Scientist: How does a binder grip a helical surface where methionines and leucines lie among amides and charged groups? The target is a tetratricopeptide repeat protein from Morganellaceae, and the binder is an 86-residue minibinder.

Target: KVAGLGNALSPAAQAMLGKMYYSGEGVRQDYHQAFQWFNKAAEQGDVLSQNMLGQMYYDGLGVRQDYHQAFKWFNKVAGLGNALSPAAQAMLGKMYFSGEGVRQDYHQAFQWFNKAAQQGDSLSQGMLGILYHDGLGVRQNKLLAKEWFGKSCDNGNQGGCDAYRDLYK

Starting binder: MEELRAKIEEAEQYLTPDITEEKVEKANEIYEDVKAEFEEWKEESGETDDEMQAAIDLLHLQVISYQLILRNMEPMEKKIRTRVRR

Folding the sequences together gives this model.
């Protein structure tokens, strides 16, 4: 019905078509079709679709894996100041930490993880613990590492709890 | 119908910026419950509610989005655990 209308649909309608193809609800599951509909919605500013594009490009789901495109979309979402922004900031931190789509840069990873961690992202808090513990991108500081692992634990990351317990018994 | 909206709001409370597997699993459980209750209401009443359908669909996309985030961040979570345990 709506497949022939293309860009005439609202961003919300396009995002819902993406979801239908992604999950296989009402249509045969097709990640490539999901990607195409999410792409249309994302170009019109739909934030959930922008996040989905970043994740799909990152994972190579429905589209050829492309870390550069993933980075572009995560950077856009990271700057929006909504509920998905900390997760996008954490993904940017991960990409700099691992050198995915950008040259590896522990200082940049620290800056992005720090933004997400300040907003309560427990995975980023655990990564700050690692960066301080190992002196990656920041001067080594095992006291700060302990504090960040503790915060990560308090916010629900079991890895942070394990780090706090095992490193600082 | 107000009960369904309240459940959607409850699920959204679990989809906070600090994403954890437990929170996303809870949100997904609530989504499944809401979806089932809405389908039952439609069958029983013979009616539809486009606004409620859109809200349920939006919640589903949010859950899917957070699930994919967790999957893509999984290697980093493993690195935290592995670093500690050596």

Colleague: It has to cover the greasy patches while giving polar groups partners to replace water. Here the binder's third helix makes most of the contacts. All structures and outcomes we discuss are computed, not measured.

Scientist: True or false: relative to the starting design, Arg81→Gln would favor binding.

Colleague: False; predicted binding is unaffected. Late in the third helix, arginine packs against target Gln158 and forms a salt bridge with Asp162. Glutamine only grazes Gly159, so that bridge seems dispensable. The starting design remains the incumbent, our best so far.

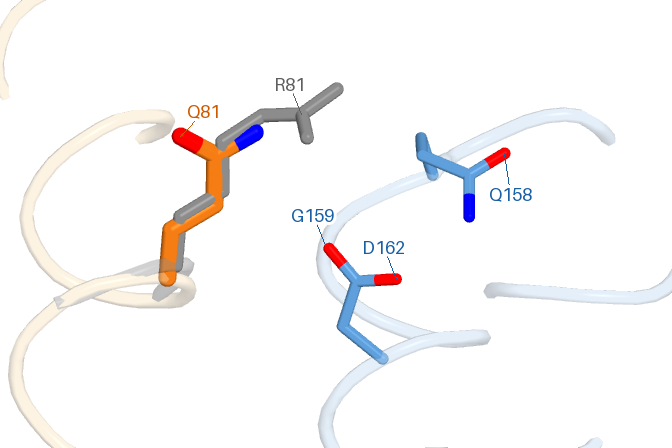
Arg81→Gln near target Gln158, Gly159 and Asp162, with the old side chain gray, the new one orange and target residues blue. Only one of the repeated predictions is pictured each time, with dashes for its possible hydrogen bonds; the discussion ignores those that don't recur across predictions.

Scientist: Can Arg85→Gln be regarded as beneficial?

Colleague: No, it is predicted to be inconsequential. This arginine at the helix's end pairs with target Asp162 but also sits near the positive Arg165. Glutamine makes no lasting contact, perhaps shedding attraction and repulsion together.

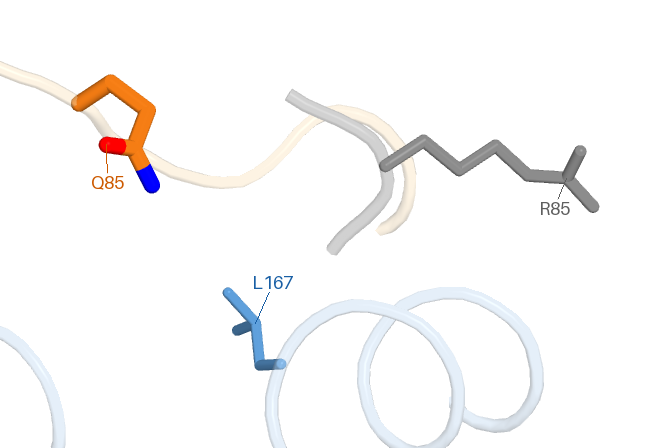
Arg85→Gln near target Leu167, with the old binder laid onto the new pose.

Scientist: True or false: Met73→Leu makes this a weaker binder.

Colleague: False; modelled binding barely shifts. Both side chains pack against target Ala90 and Met91, and leucine trades Leu123 for Lys94. Either hydrophobic shape apparently serves.

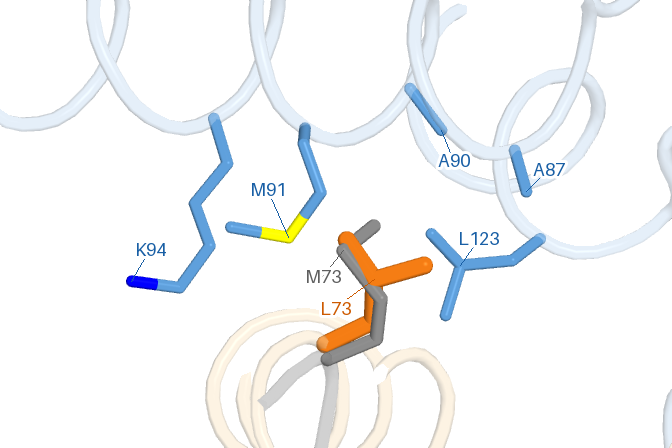
Met73→Leu among target Ala90, Met91, Lys94 and Leu123.

Scientist: Does Lys79→Arg hurt binding?

Colleague: No, predicted binding is essentially unchanged. Both long, positive side chains rest against target Phe97. None of the swaps so far is kept.

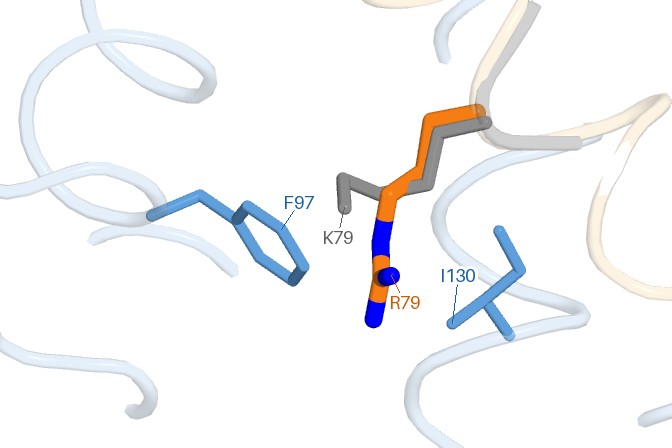
Lys79→Arg beside target Phe97 and Ile130.

Scientist: How does Ser65→Asn affect the thermodynamic favorability of binding?

Colleague: It goes up in the prediction. Serine, in the third helix, hydrogen-bonds to target Asn51. Asparagine keeps that bond, adds one to the backbone of Leu48, and packs against Leu48 and Met52. The longer amide plausibly fills space while satisfying its polar groups. Binder Asn72 also gains a bond to target Asp59. This candidate becomes the incumbent, and we carry Asn65 forward.

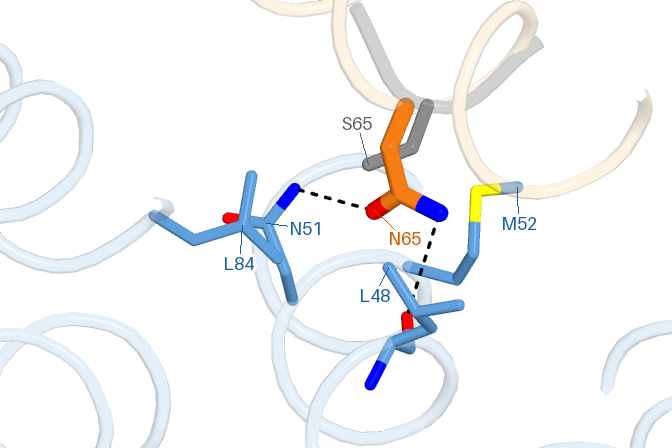
Ser65→Asn beside target Leu48, Asn51 and Met52.

Scientist: What's the verdict on Lys42→Glu?

Colleague: Neutral, with predicted binding unchanged. Neither residue at this second-helix position makes sustained contact with the target, which probably explains why reversing the charge matters so little.

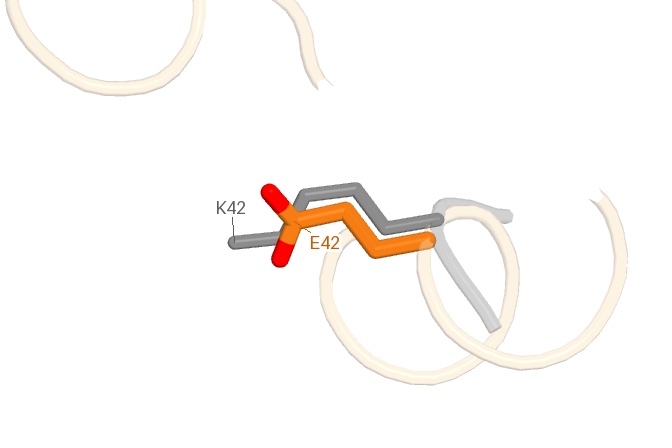
Lys42→Glu, with no target residue close enough to draw.

Scientist: True or false: relative to the incumbent, Asn65→Asp would favor binding.

Colleague: False; it is expected to disfavor binding. Aspartate still bonds to target Asn51 and packs against Leu48 and Met52, but the backbone bond moves from Leu48 to Met52. The two side chains have similar shapes, so the likely costs are losing the amide's hydrogen-bond donor and stripping water from a charge beside hydrophobic residues. Asn65 stays.

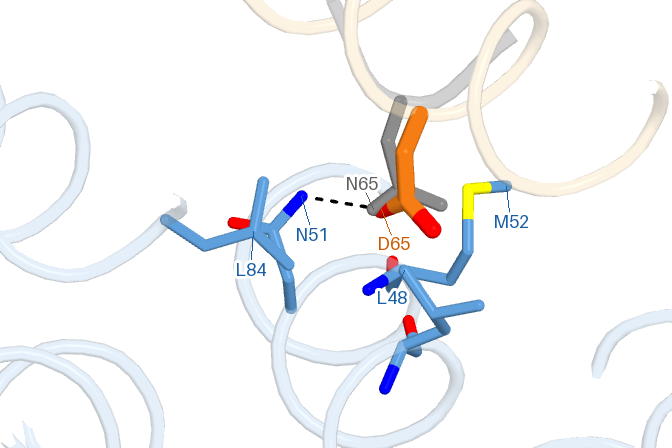
Asn65→Asp beside target Leu48, Asn51 and Met52.

Scientist: Is Ile64→Asn beneficial for engaging the target?

Colleague: No, it is predicted to be detrimental. Isoleucine packs against target Tyr22 and Met52, while asparagine retains only Tyr22 and makes no hydrogen bond to the target. Unlike neighboring position 65, this spot seems to offer an amide nothing in exchange for lost hydrophobic contact.

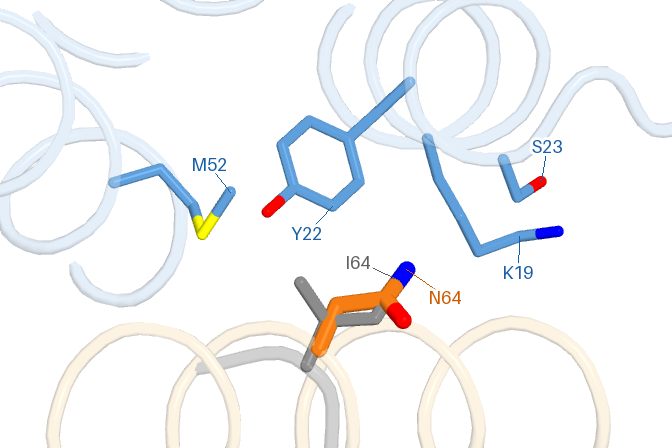
Ile64→Asn near target Lys19, Tyr22 and Met52.

Scientist: True or false: Leu68→Phe weakens binding.

Colleague: True, and the predicted loss is large. Leucine, midway along the interface helix, lies against target Tyr22, Met52 and Gln55. The ring leaves Tyr22 and Met52 and reaches Tyr58, Asp59, Phe74 and Met91. Meanwhile, binder Asn72 loses its hydrogen bonds to target Gln55 and Asp59. Phenylalanine touches more residues, but its bulk probably disrupts the fit nearby.

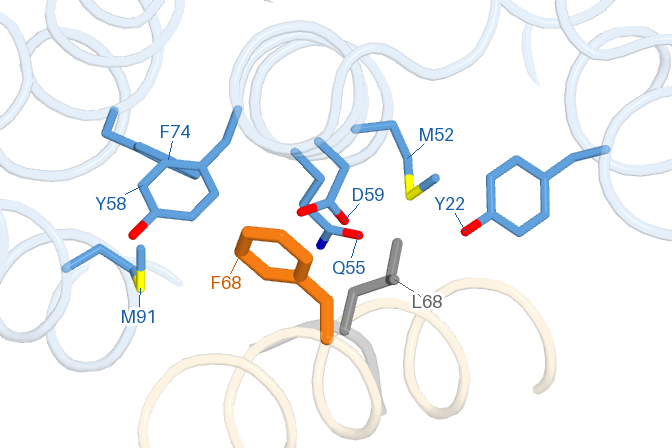
Leu68→Phe among target Tyr22, Met52, Gln55, Tyr58, Asp59 and Met91.

Scientist: Does Asp57→Arg hurt?

Colleague: No, modelled binding stays about the same. Early in the third helix, aspartate forms a salt bridge with target Lys19 but lies near the negative Glu25. Arginine pairs with Glu25 instead, while binder Tyr31 and Lys35 lose their bonds to that glutamate. It looks like an exchange of partners with no net gain.

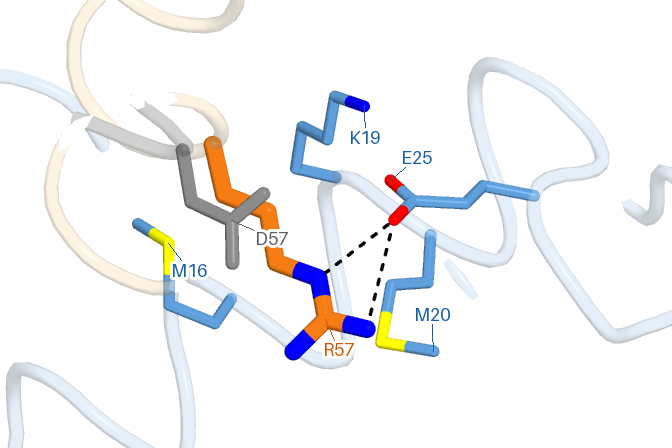
Asp57→Arg near target Met16, Lys19, Met20 and Glu25.

Scientist: What does Pro17→Tyr do to the favorability of binding?

Colleague: It is unaffected in the prediction. This loop proline touches target Pro86, and tyrosine extends the contact to Asn82 and Ala83. Extra coverage here apparently earns little.

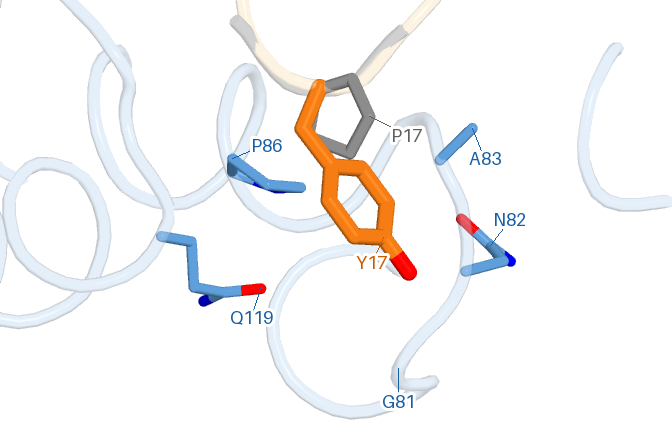
Pro17→Tyr near target Asn82, Ala83 and Pro86.

Scientist: And the verdict on Leu68→Ile?

Colleague: Neutral; computed binding is about the same. Isoleucine gives up target Tyr22 but keeps Met52 and Gln55, and binder Asn72 stays bonded to Gln55. Set beside phenylalanine, this suggests that the site tolerates different branching better than extra bulk.

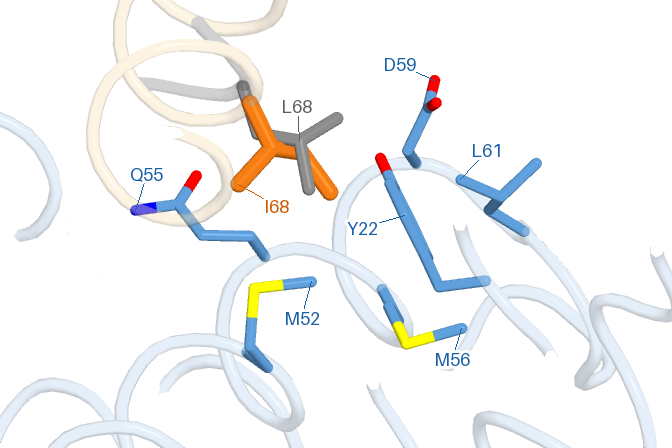
Leu68→Ile among target Tyr22, Met52 and Gln55.

Scientist: True or false: Asp57→Asn would improve on the incumbent's binding.

Colleague: False; predicted binding holds level. Asparagine still packs against target Met16 and Lys19, replaces the Lys19 salt bridge with a hydrogen bond, and removes the like charge near Glu25. Negative, positive and neutral residues all fare similarly here.

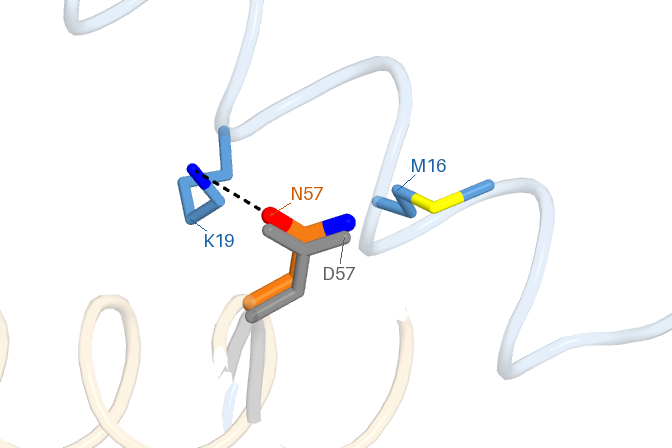
Asp57→Asn beside target Met16 and Lys19.

Scientist: Can Glu77→Val be considered beneficial?

Colleague: No, the prediction makes it detrimental. Glutamate packs against target Leu123 and hydrogen-bonds to Asn157 and the backbone of Gly159. Valine keeps only the packing. Losing those bonds is the likely cause, though valine also tends to suit helices less well.

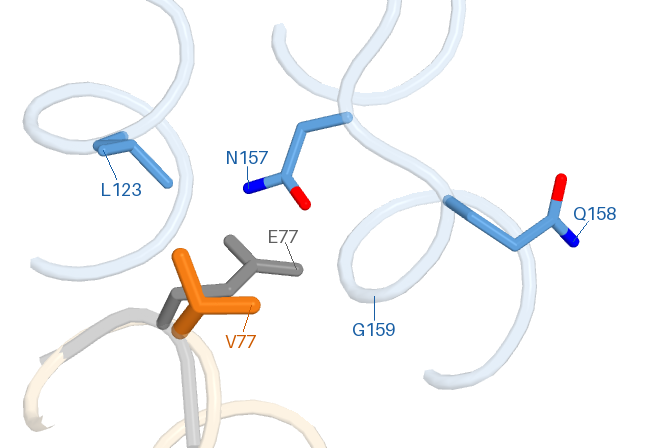
Glu77→Val near target Leu123, Asn157 and Gly159.

Scientist: True or false: Arg81→Lys makes the binder weaker.

Colleague: False; expected binding hardly moves. In the incumbent, arginine only brushes target Gly159, and lysine packs against the same residue. As with glutamine earlier, little seems to depend on this side chain.

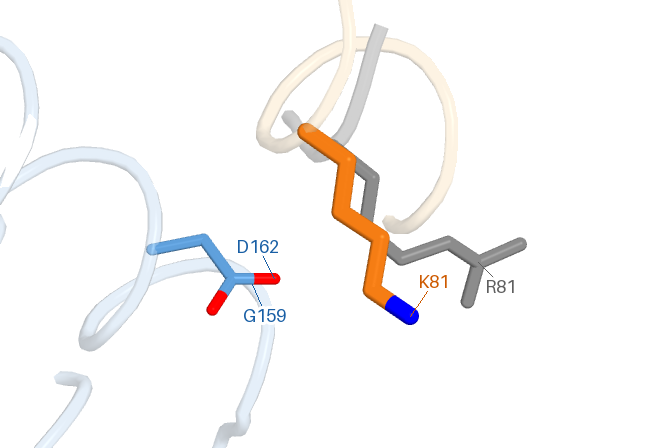
Arg81→Lys near target Gly159 and Asp162.

Scientist: Does His60→Leu hurt binding?

Colleague: Yes, predicted binding suffers greatly. Histidine both packs against target Lys19 and hydrogen-bonds to it, whereas leucine only packs. That may leave a charged group partly covered without a partner, though one lost bond hardly accounts for so large a drop. Binder Arg83 also loses its bond to target His133, but that happens in neutral candidates too. The incumbent still carries only Ser65→Asn.

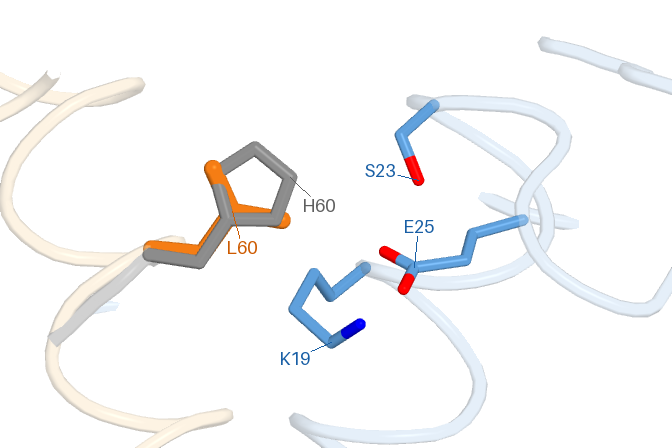
His60→Leu near target Lys19, Ser23 and Glu25.

Scientist: How does Tyr66→Arg affect the favorability of binding?

Colleague: It is predicted to rise, and this candidate becomes the incumbent. Tyrosine packs against target Leu84, while arginine only skims Ala83 and Leu84, so its own contacts don't explain the gain. In the binder's loop, Pro17 picks up target Ala83, and Asp18 bonds to Ser122 while approaching the like-charged Asp121. The loop may settle better, but a similar Asp18 shift accompanies the neutral Arg81→Gln, so the cause remains uncertain.

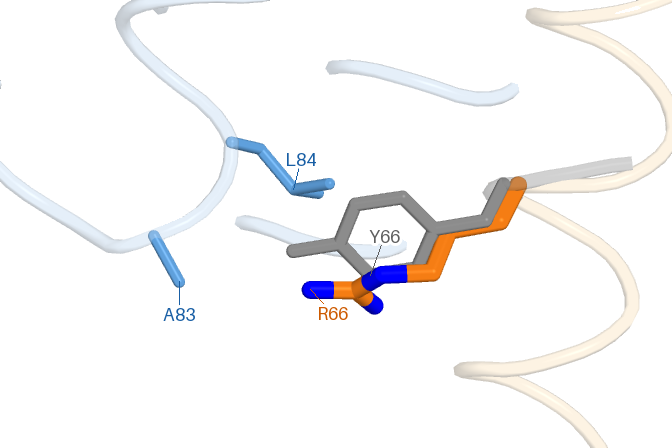
Tyr66→Arg beside target Ala83 and Leu84.

Scientist: Which design comes out best overall?

Colleague: The one carrying Ser65→Asn/Tyr66→Arg. It is predicted to bind far better than the start, and its interface is modelled with confidence.

Final binder: MEELRAKIEEAEQYLTPDITEEKVEKANEIYEDVKAEFEEWKEESGETDDEMQAAIDLLHLQVINRQLILRNMEPMEKKIRTRVRR

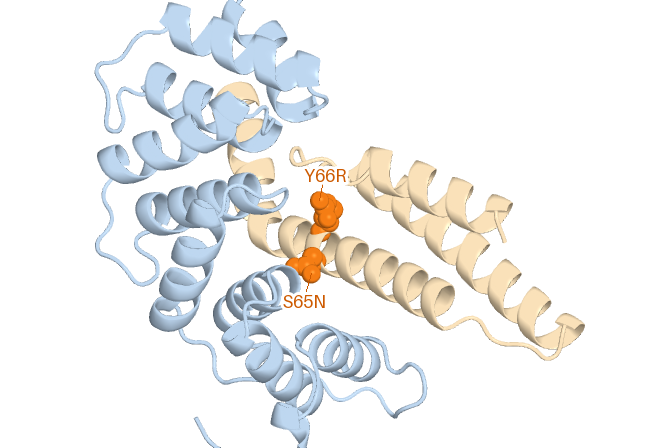
The final complex, with the target pale blue, the binder pale orange and the side chains that differ from the start as orange spheres.

Scientist: So what does this target want from a binder?

Colleague: The predictions favor a helix that matches hydrophobic and polar groups position by position. Around target Met52, they favor hydrophobic isoleucine at binder position 64, a neutral amide at 65, and leucine or isoleucine at 68. On either side, they favor hydrogen bonding, with His60 facing target Lys19 and Glu25, and Glu77 facing Asn157. Arginine is preferred to tyrosine at 66. Binder Leu61, Ile69, Asn72, Met76 and Ile80 also line the interface, though no swap tests them.

Binder positions 17, 42, 57, 73, 79, 81 and 85 tolerate the swaps tried without a gain. The predictions argue against a bulky ring at 68, a negative charge at 65, an amide at 64, and hydrophobic replacements that remove the hydrogen bonds at 60 or 77.